# Side-chain swaps in a nanobody against a bacterial nucleotidyltransferase domain-containing protein

Target sequence: MKTCIVPLFTELISIAMKTVGLAEPLRDALAPLAAKITAAFAYGSVAKRSDTAISNIDLMVISDSVIYADVYAALEPVSSRLGRTVNPTVYRRQQLARRVKKGAAFTTRVLQQPKIWLIGSEDVLPA

Starting nanobody, numbered sequentially along the chain: QVQLQESGGGLVQPGGSLRLSCAASGTDLDLGTVGWYRQAPGKERELVASIDRFGETEYAESVEGRFTISRDNVKNTLYLQMNSLKPEDTAMYYCRDDNYNSWGQGTQVTVSS

Modelled complex:
Amino acid sequence: MKTCIVPLFTELISIAMKTVGLAEPLRDALAPLAAKITAAFAYGSVAKRSDTAISNIDLMVISDSVIYADVYAALEPVSSRLGRTVNPTVYRRQQLARRVKKGAAFTTRVLQQPKIWLIGSEDVLPA
Amino acid sequence: QVQLQESGGGLVQPGGSLRLSCAASGTDLDLGTVGWYRQAPGKERELVASIDRFGETEYAESVEGRFTISRDNVKNTLYLQMNSLKPEDTAMYYCRDDNYNSWGQGTQVTVSS
């Protein structure tokens, strides 16, 4: 009864190495803005470990002062180096909290999915 | 360069309807949050309605149930359908693109008593 365990561990290690490999360059790209960012994480196929080499990298960025244009500019060089489109979505803290309170389906679903954390952690997200 | 052009304002009687439009260039309105704000004389500019990139909407309490925000991604145009208008809805209405911190010049809505 050992065959199922060995392949699963190999897949988990590969997914972890792939996930770690994306987090560092993205985190470095956001570093100039990090003091103004409450939270930043990847979600979607990348965070679920179901992406391909050409899949978009979906990021959520929570900030009261950084706007989409700032994030896009910071990520453009790393997007080029990775050969992958990085799609940021920017919310203010209160905006995100209101979405969660109203039960907005997509936003709630994203917050319940696996995340690759770049800045901050789960404890800064609305309940 | 992001440009936002509002239209559709005007003079309307209480209980009437208007539809505002905001045509955008230099940005795609579906990249993030876009919305309508209004400012009456002597008052602060306030959020009326917004729609985010995932289609989730938000309305000021004073307009909920009467106003509907929508976005046409093909025409790259944001709309505000305003029904059951009241004199307190009289204001300059502005289109805003959060992605580039951009504002239109505004369109006047006047609801006569």

All structures and binding effects described here were computed predictions, not measurements.

## Candidate 1: glutamate 58 to aspartate, tyrosine 100 to histidine

These swaps were predicted to weaken binding, so the starting design remained the incumbent, the best so far. Binder Asp58, in CDR2, kept the salt bridges to target Arg98 and Arg99 and added one to Lys102. In CDR3, Tyr100 had rested against target Tyr68 and Ala69, whereas the smaller histidine only grazed the surface. The lost packing may have outweighed the new charge pair.

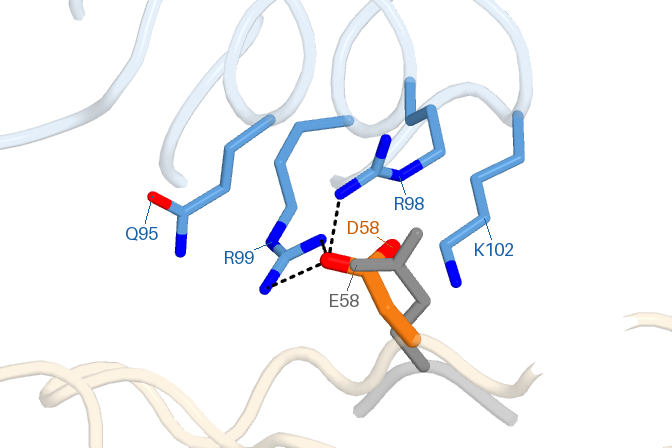
Glutamate 58 to aspartate, with the old side chain gray, the new one orange, and target residues including Arg98, Arg99 and Lys102 blue. Here and below, any dashes link polar atoms that lie close in one sampled model; the description keeps to bonds found in a majority of the models.

## Candidate 2: phenylalanine 54 to methionine, glutamate 56 to aspartate

This CDR2 pair was predicted to be severely damaging and was dropped. The binder's Phe54 ring had lain against target Thr89, Tyr91 and Phe106, but methionine retained only Phe106. Binder Arg53 also lost its packing against target Thr89. The shorter acid at 56 shifted its hydrogen bond from the backbone of target Ala105 to that of Phe106. A flexible chain probably replaced the broad ring poorly, though either swap could have contributed.

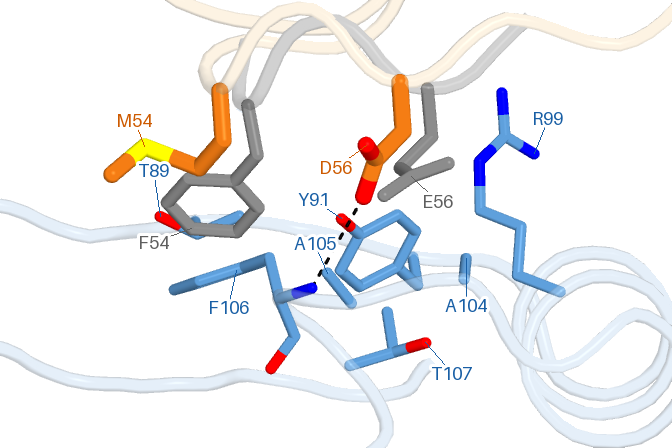
Phenylalanine 54 to methionine and glutamate 56 to aspartate, near target Thr89, Tyr91, Ala105 and Phe106.

## Candidate 3: aspartate 30 to serine, threonine 57 to leucine

Together these swaps were predicted to be tolerated, but without a clear gain they were not kept. Before and after, binder position 30 in CDR1 had no lasting target contact, and position 57 in CDR2 merely brushed target Lys102. Target Gln95 traded hydrogen-bond partners, from binder Thr33 to Asp98.

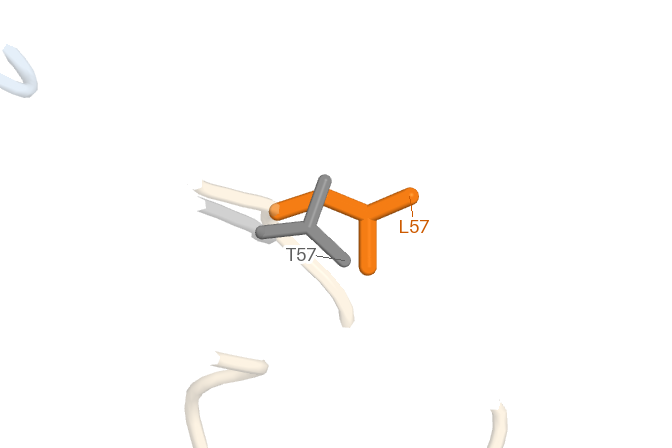
Threonine 57 to leucine, with no target residue near enough to draw.

## Candidate 4: glutamate 58 to tryptophan

Tryptophan at 58 was predicted to diminish binding sharply, and the incumbent stood. The glutamate had formed salt bridges with target Arg98 and Arg99, which a bulky, neutral ring cannot do. No reliable binding pose emerged, so lost charge and crowding were only plausible explanations.

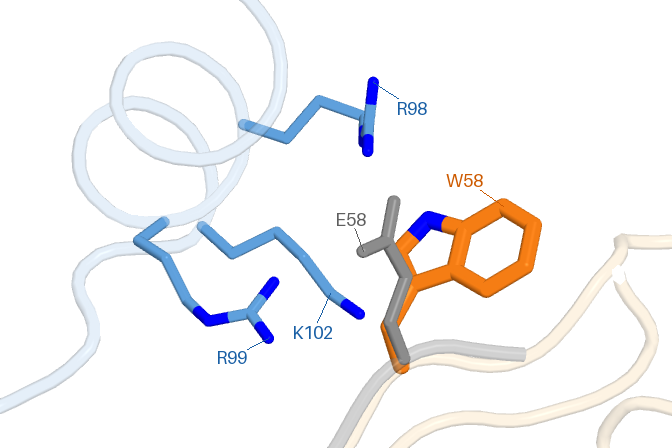
Glutamate 58 to tryptophan, overlaid on the incumbent's pose beside target Arg98, Arg99 and Lys102.

## Candidate 5: arginine 53 to lysine, threonine 57 to serine, glutamate 58 to methionine, asparagine 99 to aspartate

This candidate was predicted to bind far worse and was discarded. Binder Arg53 had hydrogen-bonded to target Thr89 and the Pro88 backbone, while binder Asn99 had engaged target Tyr68 and Ala69. Methionine removed the charge at 58, a possible cause, but the variant could not be placed with confidence and no single swap could be blamed.

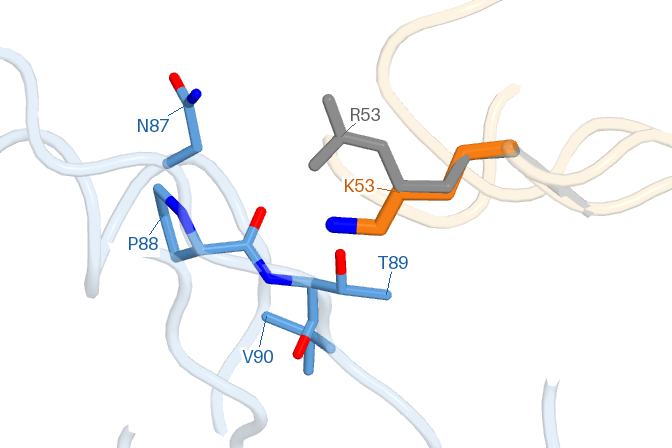
Arginine 53 to lysine, overlaid on the incumbent's pose near target Pro88 and Thr89.

## Candidate 6: aspartate 52 to glutamate, phenylalanine 54 to tryptophan, glutamate 58 to arginine, arginine 96 to lysine

These swaps were predicted to weaken binding greatly, and none was retained. They enlarged binder residues 52 and 54, both of which had sat against target Tyr91, and put a positive charge where Glu58 had paired with target arginines. Binder position 96, previously near target Arg92, stayed positive. Crowding and repulsion were reasonable suspects, but there was no dependable pose to check.

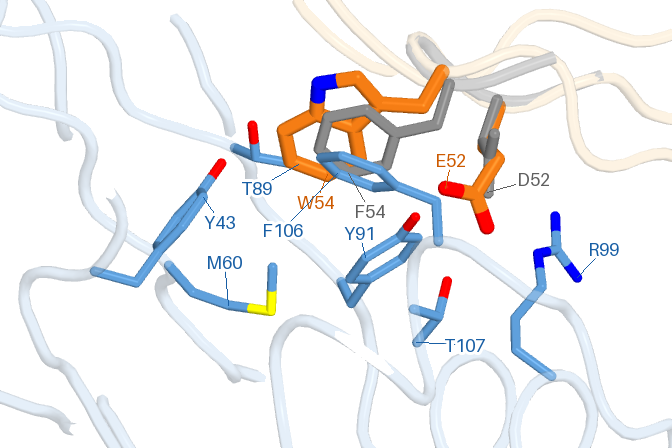
Aspartate 52 to glutamate and phenylalanine 54 to tryptophan, overlaid on the incumbent's pose near target Thr89, Tyr91, Arg99 and Phe106.

## Candidate 7: glutamate 58 to aspartate, aspartate 98 to glutamate

This exchange of acids was predicted to strengthen binding, and the candidate became the incumbent. Binder Asp58 again added target Lys102 to its salt bridges with Arg98 and Arg99. In CDR3, binder Glu98 preserved the bridge to target Arg92, and binder Arg96 no longer sat close to that like charge. Changing the acids' lengths may have improved the fit of charges, though neither swap was tested alone.

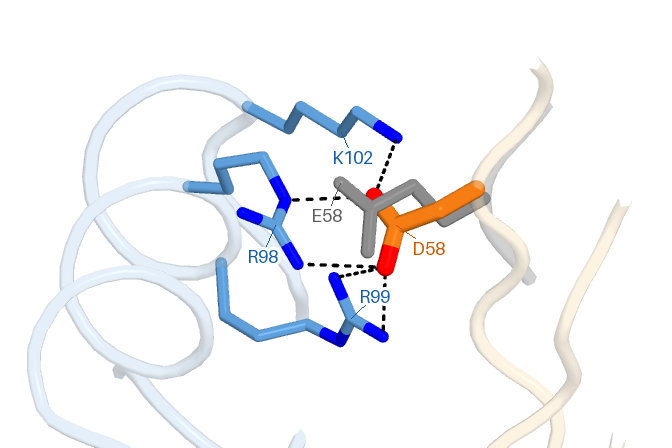
Glutamate 58 to aspartate, beside target Arg98, Arg99 and Lys102.

## Candidate 8: aspartate 52 to isoleucine, glutamate 98 to glutamine

Neutralizing both acids was predicted to be highly damaging, so the incumbent held. Binder Asp52 had offered a hydrogen bond to target Tyr91 and a salt bridge to Arg99, while binder Glu98 had paired with target Arg92. Neither replacement can form a salt bridge, which likely mattered, although the new pose was too uncertain to interpret.

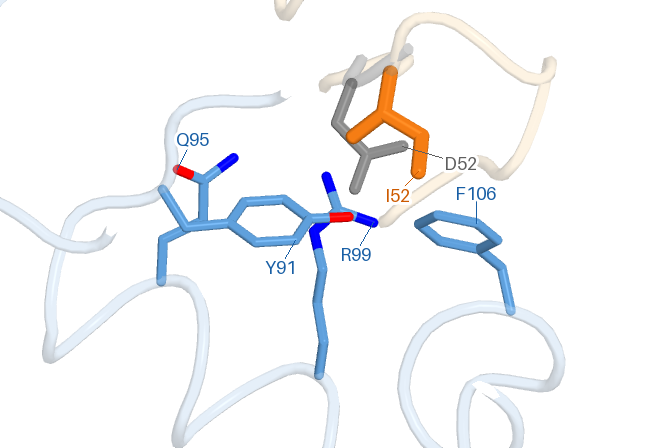
Aspartate 52 to isoleucine, near target Tyr91, Gln95, Arg99 and Phe106.

## Candidate 9: serine 50 to aspartate

Aspartate at this CDR2 position was predicted to boost binding and was carried forward. Serine had made no persistent contact, whereas the acid formed a salt bridge with target Arg99. Among the surrounding changes, binder framework residue Tyr37 gained a hydrogen bond to target Arg92, while binder Leu31 and Thr33 loosened from target Tyr68 and Gln95. The benefit probably came from extra negative charge facing a basic helix.

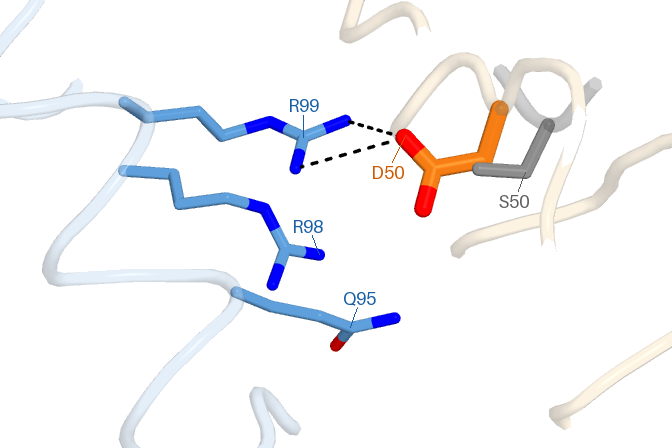
Serine 50 to aspartate, beside target Gln95, Arg98 and Arg99.

## Candidate 10: aspartate 30 to serine, leucine 31 to isoleucine, threonine 33 to isoleucine, asparagine 99 to threonine

This set was predicted to be advantageous, and all four swaps entered the incumbent. Where their CDR1 predecessors had hardly touched the target, Ile31 settled against target Tyr68, and Ile33 against target Tyr91 and Gln95. Binder Ser30 made no stable contact. Binder Thr99 preserved both the packing against target Tyr68 and the main-chain hydrogen bond with Ala69. Closer nonpolar contact with the target's tyrosines was a likely source of the gain.

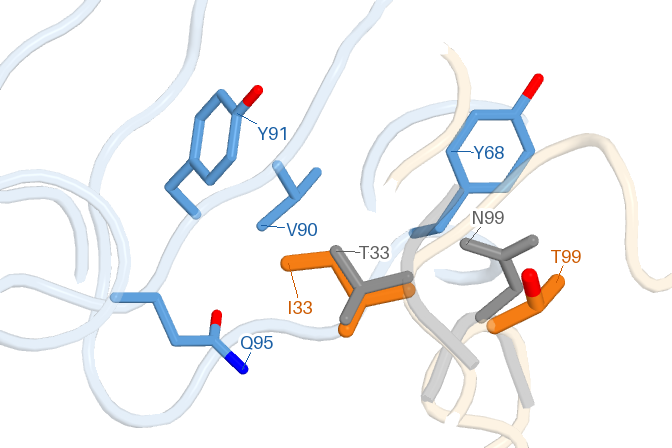
Threonine 33 to isoleucine and asparagine 99 to threonine, near target Tyr68, Tyr91 and Gln95.

## Candidate 11: phenylalanine 54 to glycine, asparagine 101 to threonine

With these swaps the nanobody was predicted to bind much worse, and both were rejected. Glycine, lacking a side chain, gave up the ring's contacts with target Thr89 and Phe106, and binder Arg53 stopped packing against Thr89 too. Thr101 in CDR3 made fuller contact with target Ile67, apparently too little compensation.

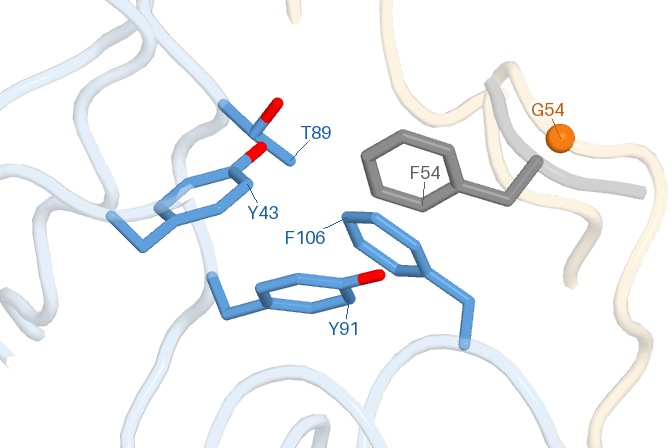
Phenylalanine 54 to glycine, near target Tyr43, Thr89, Tyr91 and Phe106.

## Candidate 12: isoleucine 33 to threonine, threonine 57 to leucine, aspartate 58 to glutamate, glutamate 98 to aspartate

This combination was predicted to diminish binding greatly and was set aside. Binder Thr33 only skimmed target Tyr91 and Gln95, and the salt bridge from binder position 58 moved from target Arg98 to Lys102. Binder residues 57 and 59 lost their backbone hydrogen bonds to target Lys102 and Arg98, respectively, while binder Asp98 kept the same partners. Several small losses may have added up.

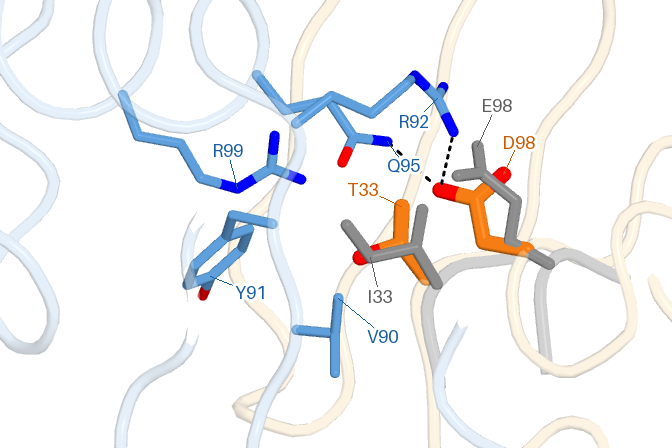
Isoleucine 33 to threonine and glutamate 98 to aspartate, near target Tyr91, Arg92 and Gln95.

## Candidate 13: aspartate 58 to phenylalanine, glutamate 98 to aspartate

The pair was predicted to weaken binding, leaving the incumbent in place. Binder Phe58 still leaned on target Arg98, but the salt bridge disappeared, as did the hydrogen bond from the binder's Tyr59 backbone to that arginine. Binder Asp98 retained its contacts with target Arg92 and Gln95, making position 58 the likelier cause.

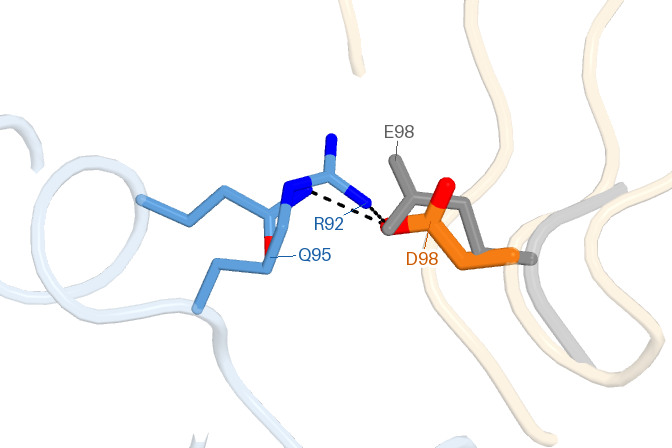
Glutamate 98 to aspartate, beside target Arg92 and Gln95.

## Candidate 14: isoleucine 33 to serine

Serine at 33 was predicted to be damaging, so isoleucine stayed. A hydrogen bond to target Gln95 replaced the packing against Tyr91 and Gln95. Binder Asp50 gained a salt bridge to target Arg92, but binder Tyr37 and Glu98 lost hydrogen bonds. This single swap suggested that nonpolar bulk served the position better than a small polar group.

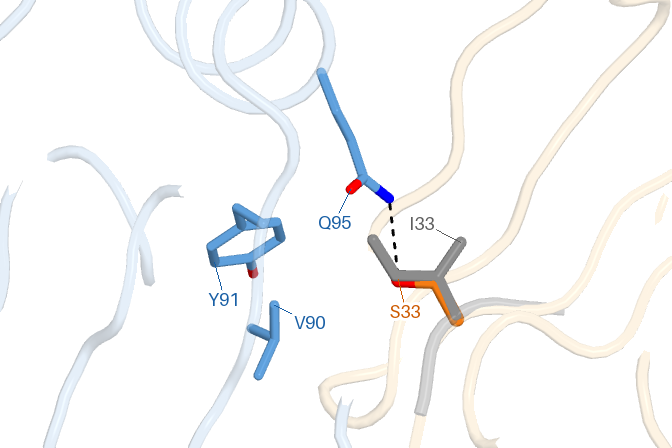
Isoleucine 33 to serine, near target Val90, Tyr91 and Gln95.

## Candidate 15: isoleucine 51 to valine

Valine at 51 was predicted to leave binding essentially unchanged and was not adopted. Both versions of this CDR2 residue made only glancing contact with target Arg99, so trimming one carbon presumably took little from the interface.

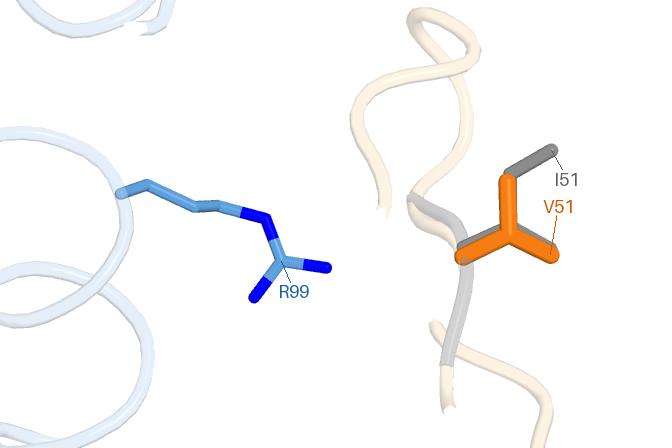
Isoleucine 51 to valine, beside target Arg99.

## Candidate 16: phenylalanine 54 to leucine

The leucine variant was predicted to bind worse, and phenylalanine was retained. Leucine reached target Phe106 but not Thr89. Binder Arg53 lost its hydrogen bond to the target's Pro88 backbone and its packing against Thr89. Hydrophobicity alone thus seemed insufficient: the ring's shape may have both spanned the patch and supported its neighbor.

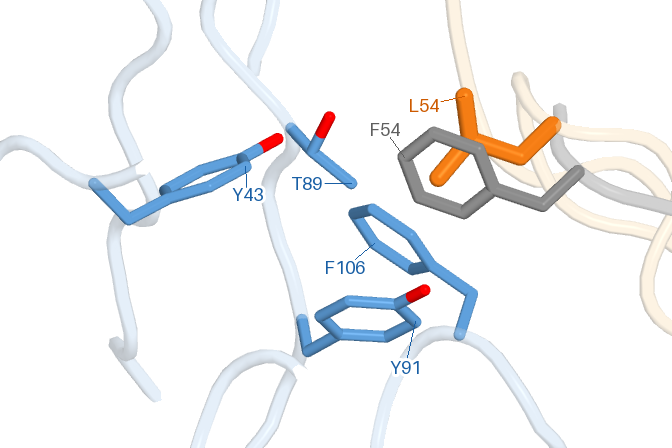
Phenylalanine 54 to leucine, near target Tyr43, Thr89, Tyr91 and Phe106.

## Candidate 17: glutamate 98 to leucine

Leucine at 98 was predicted to weaken binding severely and was discarded. The glutamate's salt bridge to target Arg92 and hydrogen bond to Gln95 gave way to faint contacts, and binder Tyr37 lost its bond to Arg92. Made alone, this swap was good evidence that the polar site favored an acid over a hydrocarbon.

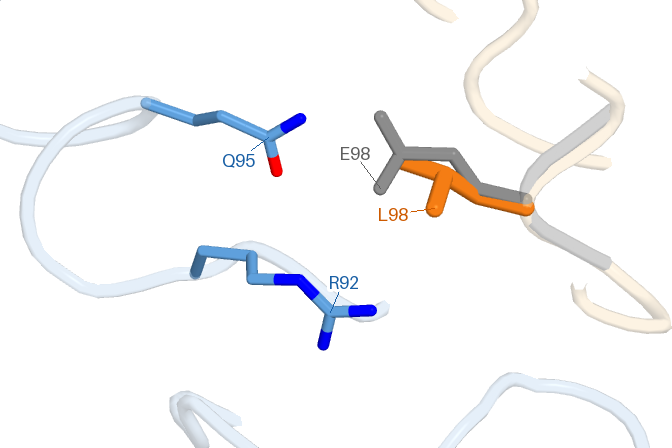
Glutamate 98 to leucine, beside target Arg92 and Gln95.

## Candidate 18: arginine 53 to histidine, glutamate 56 to arginine

These swaps were predicted to be strongly damaging, and the incumbent remained. Binder His53 still lay against target Thr89 but lacked the hydrogen bond to Pro88. Binder Glu56 had hydrogen-bonded to target Thr107 and the backbone of Ala105 and Phe106, at the start of a helix, where acids are often favorable. Arginine lost those bonds and brought positive charge near target Arg99. Both swaps may have contributed.

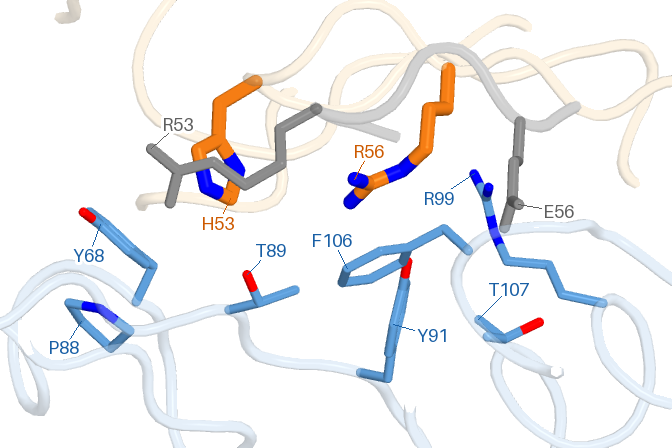
Arginine 53 to histidine and glutamate 56 to arginine, near target Pro88, Thr89, Arg99, Phe106 and Thr107.

## The final design

Candidate 10 was the best overall and was predicted to bind far better than the start. It carried Asp58 and Glu98 from candidate 7, Asp50 from candidate 9, and its own Ser30, Ile31, Ile33 and Thr99. Its interface was modelled with confidence, although binder Arg96 again lay near the like charge of target Arg92.

Final sequence: QVQLQESGGGLVQPGGSLRLSCAASGTDLSIGIVGWYRQAPGKERELVADIDRFGETDYAESVEGRFTISRDNVKNTLYLQMNSLKPEDTAMYYCRDETYNSWGQGTQVTVSS

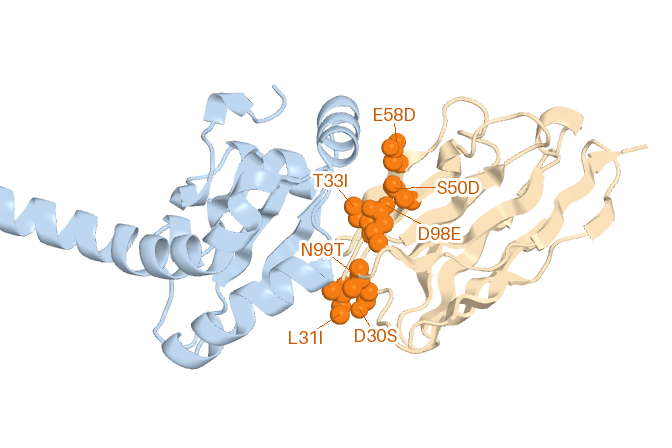
The whole final complex, with the target pale blue, the binder pale orange, and side chains that differ from the start as orange spheres.

## What the predictions favored

Above all, the predictions favored acids facing the target's basic residues. Binder Asp50 and Asp52 paired with target Arg99, binder Asp58 with target Arg98, and binder Glu98 with target Arg92. Binder Glu56 hydrogen-bonded to the target's Ala105 to Thr107 stretch. Length appeared to matter too, since aspartate at 58 with glutamate at 98 outperformed the reverse.

They also favored close packing around the target's aromatic residues. Binder Phe54 spanned target Thr89 and Phe106, while neighboring Arg53 reached the target's Pro88 backbone. Isoleucines at binder positions 31 and 33 covered target Tyr68 and Tyr91, and binder Thr99 and Tyr100 met target Tyr68 and Ala69.

The changes to avoid were neutralizing or reversing the interface acids, replacing the ring at 54 with a nonaromatic residue, and placing a small polar residue at 33. Replacements of binder Arg53 and Tyr100 also fared poorly, though they were tested only in combinations. Binder positions 30 and 51, which scarcely engaged the target, appeared to allow more freedom.